# A minibinder against a nucleotidyl transferase domain

A tyrosine on an accessible β-strand marked this site, offering a binder both backbone to pair with and an aromatic ring to lean on. It belonged to the target, a nucleotidyl transferase domain-containing protein from the DPANN group. All structures and outcomes here were computed predictions, and none was tested by experiment.

Target sequence: MLEKMIKKAIILAGGKGERLRPLTYETPKPLLEFRGKMMIEHIFEMLKREGIIDVTLTLCYLPEVFKERLGDGSKFGLNINYVVENEPLGTAGFLRSMPLTETTFVINSDVFFTNFDVKTFLAKHKKFTAEGAYATLALAYVENTQGLGTVKLNGERIEDFIEKEQVSNYVNAGHYLLEPSVMKIIKDLSLDKKKIMFETDIFPKLAEKGKLFAYLSDAEWIHIRDLEAYEKLKD

Starting binder, 70 residues: MIKRILYVRPNNLSPELVEALRKAGKNASGLAEKLKKELKKVFPGDYESVRFIEITPDGKQVKVEAKLKN

Predicted complex (target, then binder):
Amino acid sequence: MLEKMIKKAIILAGGKGERLRPLTYETPKPLLEFRGKMMIEHIFEMLKREGIIDVTLTLCYLPEVFKERLGDGSKFGLNINYVVENEPLGTAGFLRSMPLTETTFVINSDVFFTNFDVKTFLAKHKKFTAEGAYATLALAYVENTQGLGTVKLNGERIEDFIEKEQVSNYVNAGHYLLEPSVMKIIKDLSLDKKKIMFETDIFPKLAEKGKLFAYLSDAEWIHIRDLEAYEKLKD
Amino acid sequence: MIKRILYVRPNNLSPELVEALRKAGKNASGLAEKLKKELKKVFPGDYESVRFIEITPDGKQVKVEAKLKN
């Protein structure tokens, strides 16, 4: 079977990384060195390994540093396009003006797995779309859920998604497969709402409608939330 | 109004458009509609206007200012 792979990935890289100051005053968080390369290169390696080479970075903070260091992506085996926003629009704000037209892999730039099984993630998502999914989130199990979106599961369906409250030890791992049908939720949002967050505006509504599914990953998940985590985990 | 700066690889645009933009430089306003149409293939969206800024000095990216409908 020659089913189409996911062809497009979007990496959300617009944050200021204030919790890693002073390191982030002149270097965006995804470009900080971590275990021998820039943090974002760990994401690039996963994508390249899986043949997902068409990548868009959504930028806001220090966009010229990204372009200087990453160029067009060819030195990483990728094709990188950039969308630079002049103000923070939230993790999902780009969707107002850049709607999804195909299944898209969306990735937060401050998290990565050391050995993520993209093929199983895609296969699970395909199964879930036949069951009505608009989106599938990769989840990680953590003991400390502070500052993370947690979920309540009913089998493989996410029954409830609550940003920054602990309803379980399963957290949003910052890796999403999104269908164009997610745009139905965007369409219903107020035109005056400038910031749109996946975590508060999209995922909870998808869960309420039974359209949000979970892939439970057992791969090591790394979240560089602040300077303490960075110093502890960099080795 | 939401303004964005887009950086697109030339290979994501038709070769004819890229060459026309290179030749026109700062006088590329007449190419704006064709540029908008082709940019929608890379960055789907409802663009009010686009403005070519430059092909970057290394030749690897086309820099565009886009104004998006709200």

## Around the target's Tyr82 strand

The first mutant changed binder phenylalanine 43 to aspartate. This loop residue had rested against the target's Thr56, Asn81, Val83 and Met98. The mutant scored far below the starting design. No reliable pose emerged, probably because a small, charged side chain suited this largely nonpolar patch poorly.

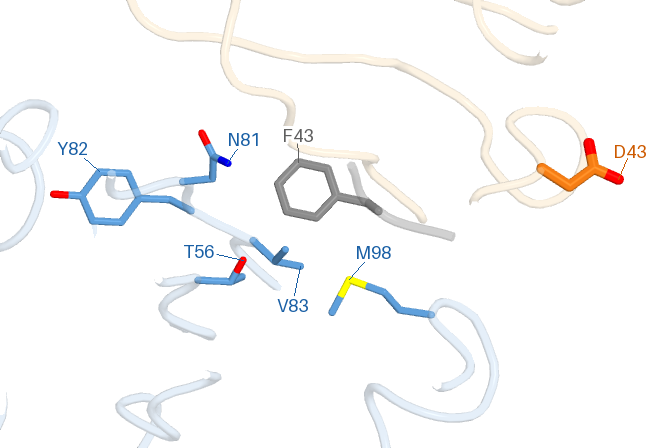
Phenylalanine 43 to aspartate, laid onto the earlier pose, with the old side chain gray, the new one orange, and target Thr56, Asn81, Val83 and Met98 blue. Dashes in these pictures mark polar contacts in a single prediction; the discussion ignores those that don't recur across predictions.

On the binder's third strand, glutamine 61 to phenylalanine replaced a residue that hydrogen-bonded to the backbone of target Gly71 and touched Tyr82. The modelled interaction got much stronger, and this became the best design so far. The ring lay against target Gly71, Asp72 and Tyr82. Covering that surface apparently outweighed losing the hydrogen bond and some packing by binder Ile2 and Ile5.

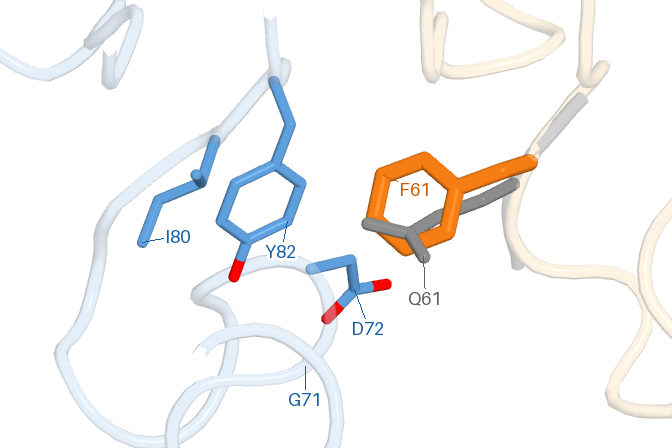
Glutamine 61 to phenylalanine, beside target Gly71, Asp72, Ile80 and Tyr82.

Next came tyrosine 7 to glutamate, on the binder's first strand. The tyrosine had paired backbones with target Tyr82, contacted Lys67, Tyr82 and Val84, and hydrogen-bonded to Glu64. This mutant scored far below the best design so far. It could not be placed with confidence, suggesting that the ring's packing mattered and perhaps that target Glu64 repelled the new charge.

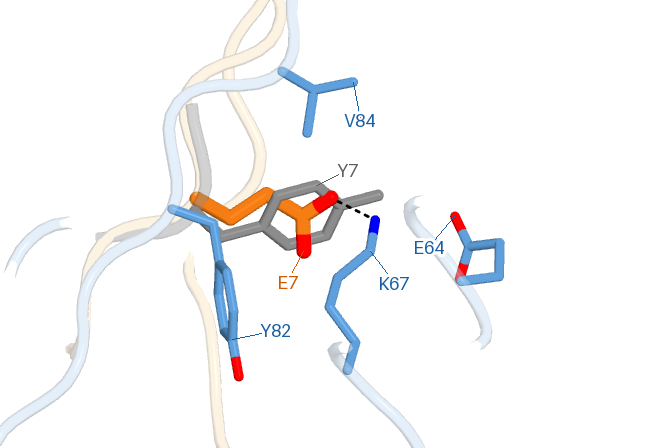
Tyrosine 7 to glutamate, near target Glu64, Lys67, Tyr82 and Val84.

Arginine 9 to lysine altered a binder loop residue that formed a salt bridge with target Asp72, touched Ile80, and hydrogen-bonded to Asp72, Asn79 and Asn81. The modelled interaction weakened sharply, and no dependable pose was found. Positive charge alone seemed insufficient, as lysine lacks the flat guanidinium group that lets arginine engage several partners at once.

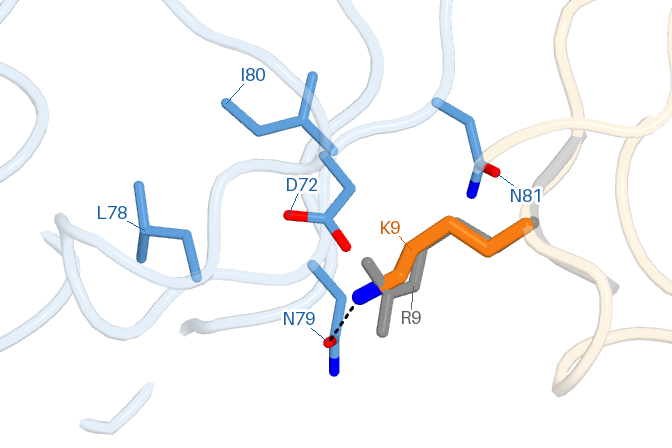
Arginine 9 to lysine, with target Asp72, Asn79, Ile80 and Asn81.

One mutant combined lysine 3 to threonine with valine 8 to alanine. The binder's lysine had only grazed target Val84 and Asn86, and its valine Asn81. The pair scored below the best design so far. Both positions stayed marginal, and binder residues 42 to 44 even gained contacts, so the interface did not explain the decline, and neither edit could be singled out.

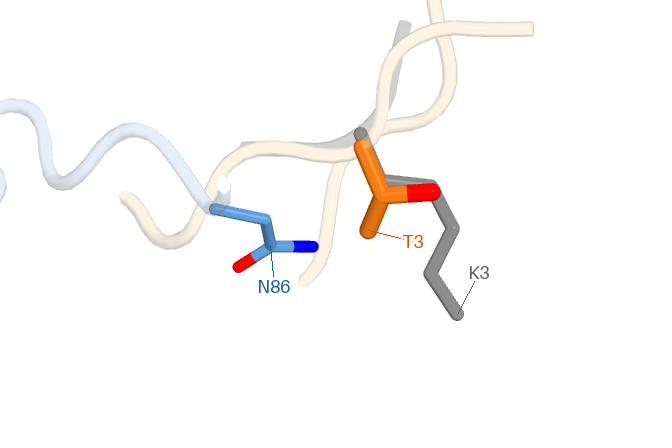
Lysine 3 to threonine, next to target Asn86.

## Beside the target's Ser97 helix

Binder Leu68 leaned on target Ser97 before the edit of leucine 68 to lysine. The result was a much weaker modelled interaction. Lysine hydrogen-bonded to the backbone of target Arg96 but gave up the packing, and binder Pro44 left target Thr101. An exposed hydrogen bond, which competes with water, was probably poor compensation.

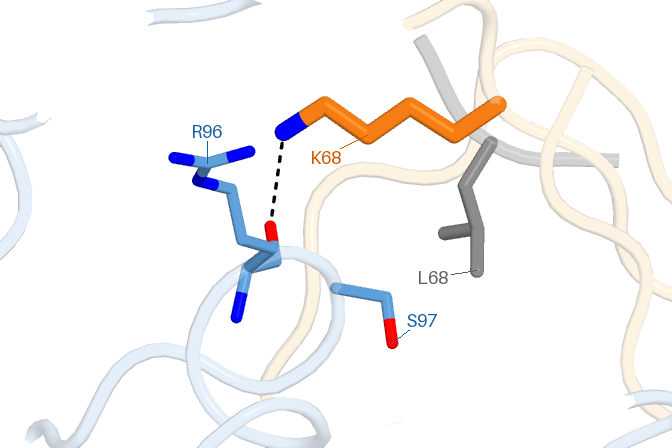
Leucine 68 to lysine, beside target Arg96 and Ser97.

Arginine 4 to histidine replaced a binder residue that lay across target Val83, Glu85 and Ser97, with a salt bridge to Glu85 and a hydrogen bond to Ser97. The mutant scored above the best design so far and took its place. Histidine kept the packing on Val83 and Glu85 without either polar link. Binder Lys3 gained a backbone pairing with target Asn86, while binder Phe43 lost touch with target Asn81. The compact ring may have let the strands pair further along.

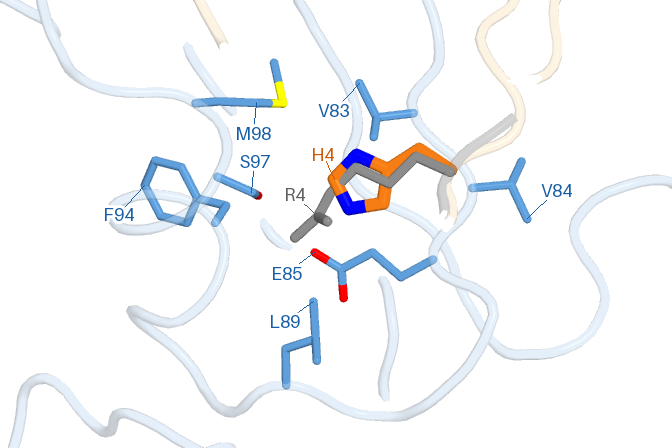
Arginine 4 to histidine, among target Val83, Glu85, Phe94 and Ser97.

## The binder's helices

With Phe61 and His4 carried forward, alanine 24 to glutamate changed a position on the binder's first helix that had no lasting target contact. The modelled interaction was essentially unchanged. The glutamate found no partner either.

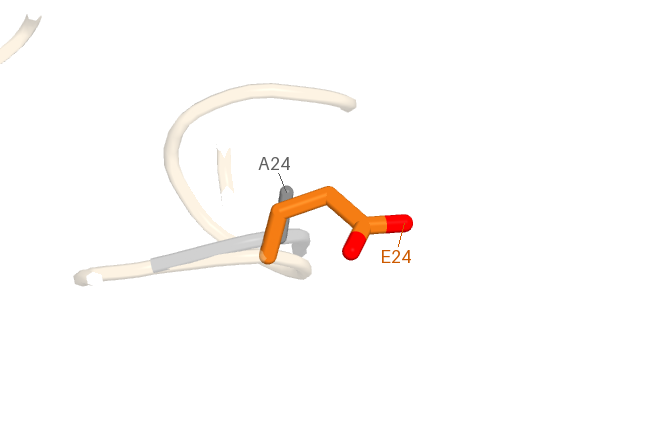
Alanine 24 to glutamate, with no target residue close enough to draw.

In the second helix, serine 29 to aspartate also involved a residue clear of the target. This mutant scored about level with the best design so far, presumably because the added charge was too distant to matter.

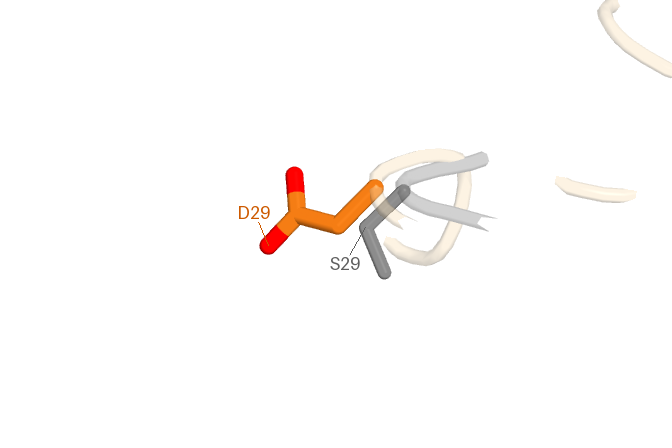
Serine 29 to aspartate, with no target residue in drawing range.

Alanine 28 to leucine enlarged the neighbouring binder residue, likewise without a steady contact. Again the prediction hardly moved. Leucine stayed off the target, although binder Phe43 regained target Asn81 and binder Pro44 traded target Thr101 for Met98. None of these helix edits was kept.

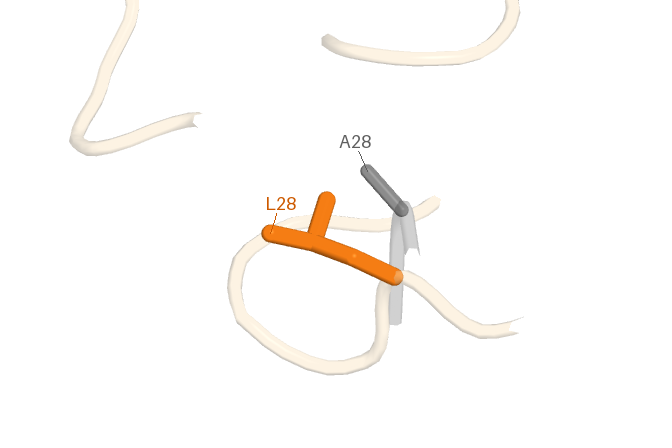
Alanine 28 to leucine, with no target residue near enough to show.

## Along the paired strands

Tyrosine 7 to histidine was made together with phenylalanine 61 to tyrosine. Binder Tyr7 had covered target Lys67, Tyr82 and Val84, and binder Phe61 had covered target Gly71, Asp72 and Tyr82. The mutant fell far below the best design so far. His7 kept the backbone pairing but lost Val84, while Tyr61 hydrogen-bonded to the backbone of target Gly71 and Ile80. Binder Arg9 also lost its packing against target Asp72 and Ile80. Looser packing was a plausible cause, though the two edits could not be separated.

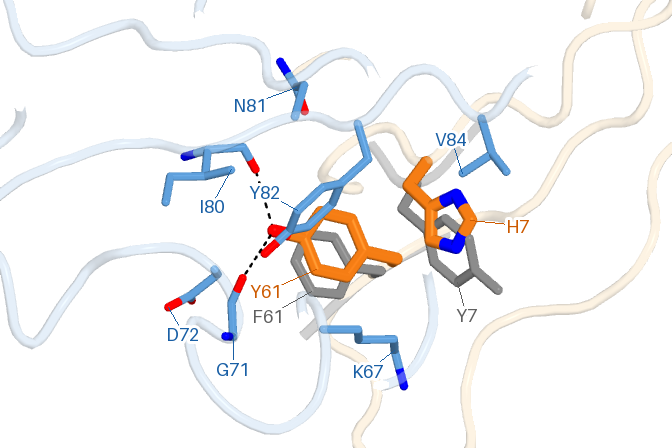
Tyrosine 7 to histidine and phenylalanine 61 to tyrosine, around target Lys67, Gly71, Asp72, Ile80, Tyr82 and Val84.

Another mutant joined lysine 3 to tyrosine with asparagine 12 to glutamine. The binder's lysine had paired backbones with target Asn86, and its asparagine had hydrogen-bonded to target Asn81. The modelled interaction got stronger, and both edits were carried forward. Tyr3 added packing and further hydrogen bonding at Asn86, and Gln12 kept the bond to Asn81. Binder Arg9 exchanged some contacts with target Asp72, Asn79 and Ile80 for a salt bridge to Asp54 and a hydrogen bond to Asn81. Either region could have supplied the gain.

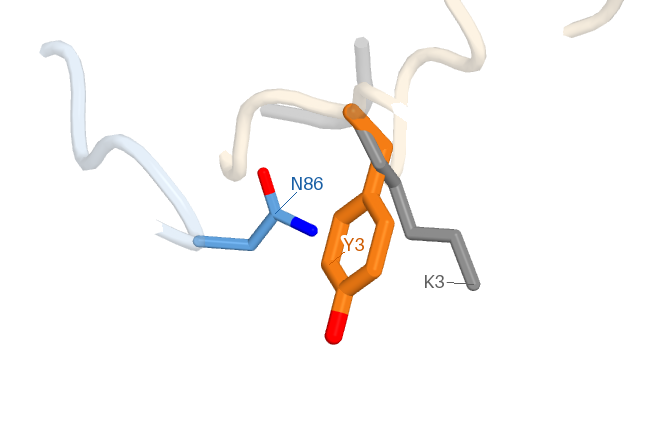
Lysine 3 to tyrosine, against target Asn86.

## The binder's termini and first strand

Binder Ile2 nestled against target Leu89, Arg96 and Lys194. Changing isoleucine 2 to lysine gave a mutant that scored below the best design so far. Lysine touched target Glu87 and Leu89 but left the two basic residues, possibly through charge repulsion. Binder His4 and Tyr7 also lost hydrogen bonds, which new contacts from binder Pro44 and Asp46 apparently did not offset.

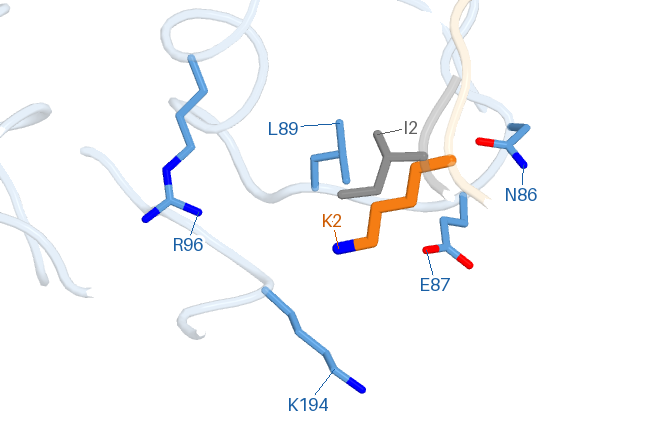
Isoleucine 2 to lysine, among target Glu87, Leu89, Arg96 and Lys194.

At the binder's C-terminus, asparagine 70 to arginine replaced a residue with no persistent target contact. The modelled interaction stayed about as strong, and the edit was dropped. Arginine reached target Leu191 and made a backbone hydrogen bond to Arg96, but contacts from a presumably mobile chain end may have been worth little.

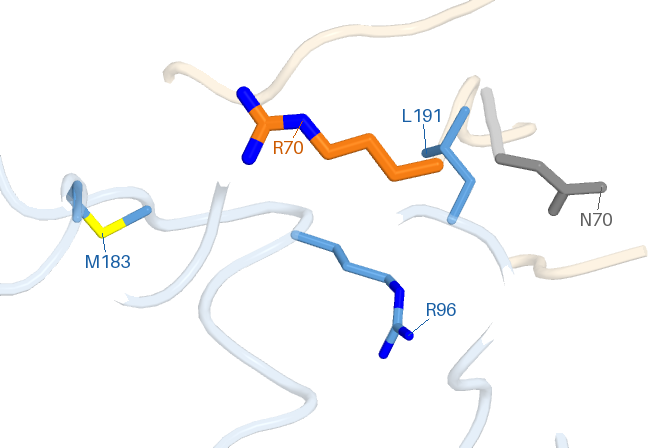
Asparagine 70 to arginine, near target Arg96, Met183 and Leu191.

Tyrosine 3 to lysine removed the binder ring lying on target Asn86 while leaving binder Gln12 in place. It scored on a par with the best design so far, which kept its tyrosine. The backbone pairing with Asn86 survived, and binder Tyr7 gained a hydrogen bond to target Glu64. This suggested that the earlier joint gain owed more to Gln12 than to Tyr3.

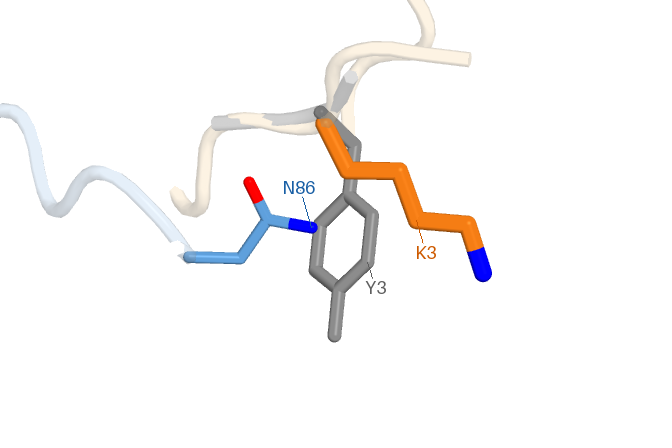
Tyrosine 3 to lysine, beside target Asn86.

Histidine 4 to tyrosine enlarged a binder ring that touched target Val83, Glu85, Phe94 and Ser97 and hydrogen-bonded to Ser97. Predicted strength held steady, so histidine stayed. Tyrosine kept those contacts and reached target Leu89 and Met98. Packing grew elsewhere too, but binder Tyr7 and Gly45 lost hydrogen bonds to target Lys67 and Ser97, so gains and losses may have cancelled.

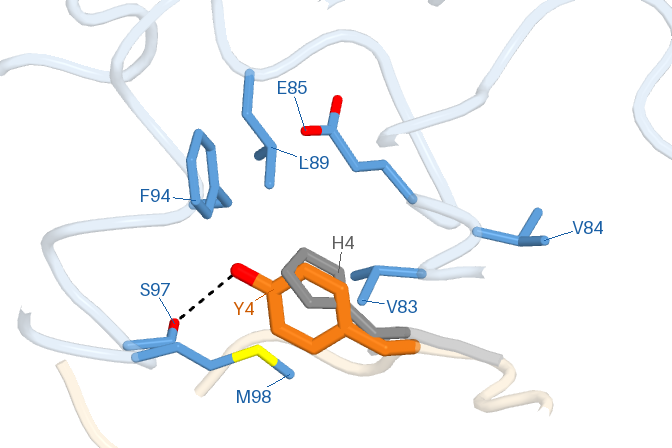
Histidine 4 to tyrosine, among target Val83, Glu85, Leu89, Phe94, Ser97 and Met98.

## The whole interface

The best design overall scored far above the start and had a confidently predicted interface. It carried lysine 3 to tyrosine, arginine 4 to histidine, asparagine 12 to glutamine and glutamine 61 to phenylalanine.

Final binder: MIYHILYVRPNQLSPELVEALRKAGKNASGLAEKLKKELKKVFPGDYESVRFIEITPDGKFVKVEAKLKN

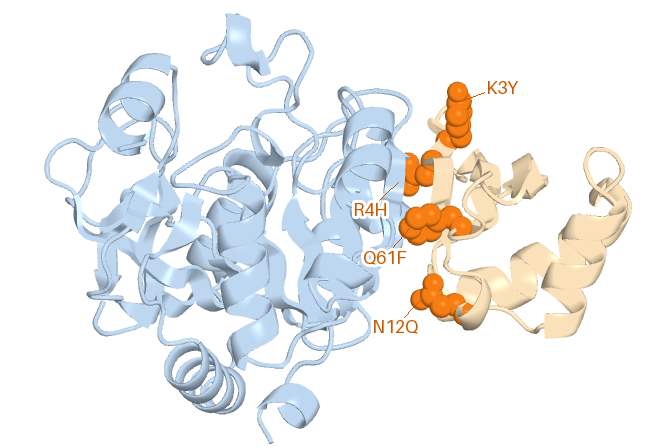
The final complex, with the target pale blue, the binder pale orange and the side chains that differ from the start as orange spheres.

The predictions favored a binder strand paired with the backbone of target Tyr82, Val84 and Asn86, with aromatic side chains around it: binder Tyr7 and Phe61 against target Tyr82, and binder Phe43 over target Val83 and Met98. Elsewhere on the binder, they favored histidine or tyrosine at position 4, arginine at 9, probably glutamine at 12, and aliphatic side chains at 2 and 68.

They disfavored acidic residues at binder positions 7 and 43 and lysine at 2, 9 or 68, along with the combinations of His7 with Tyr61 and Thr3 with Ala8. The edits tried on the binder's helices and at its last residue made little predicted difference.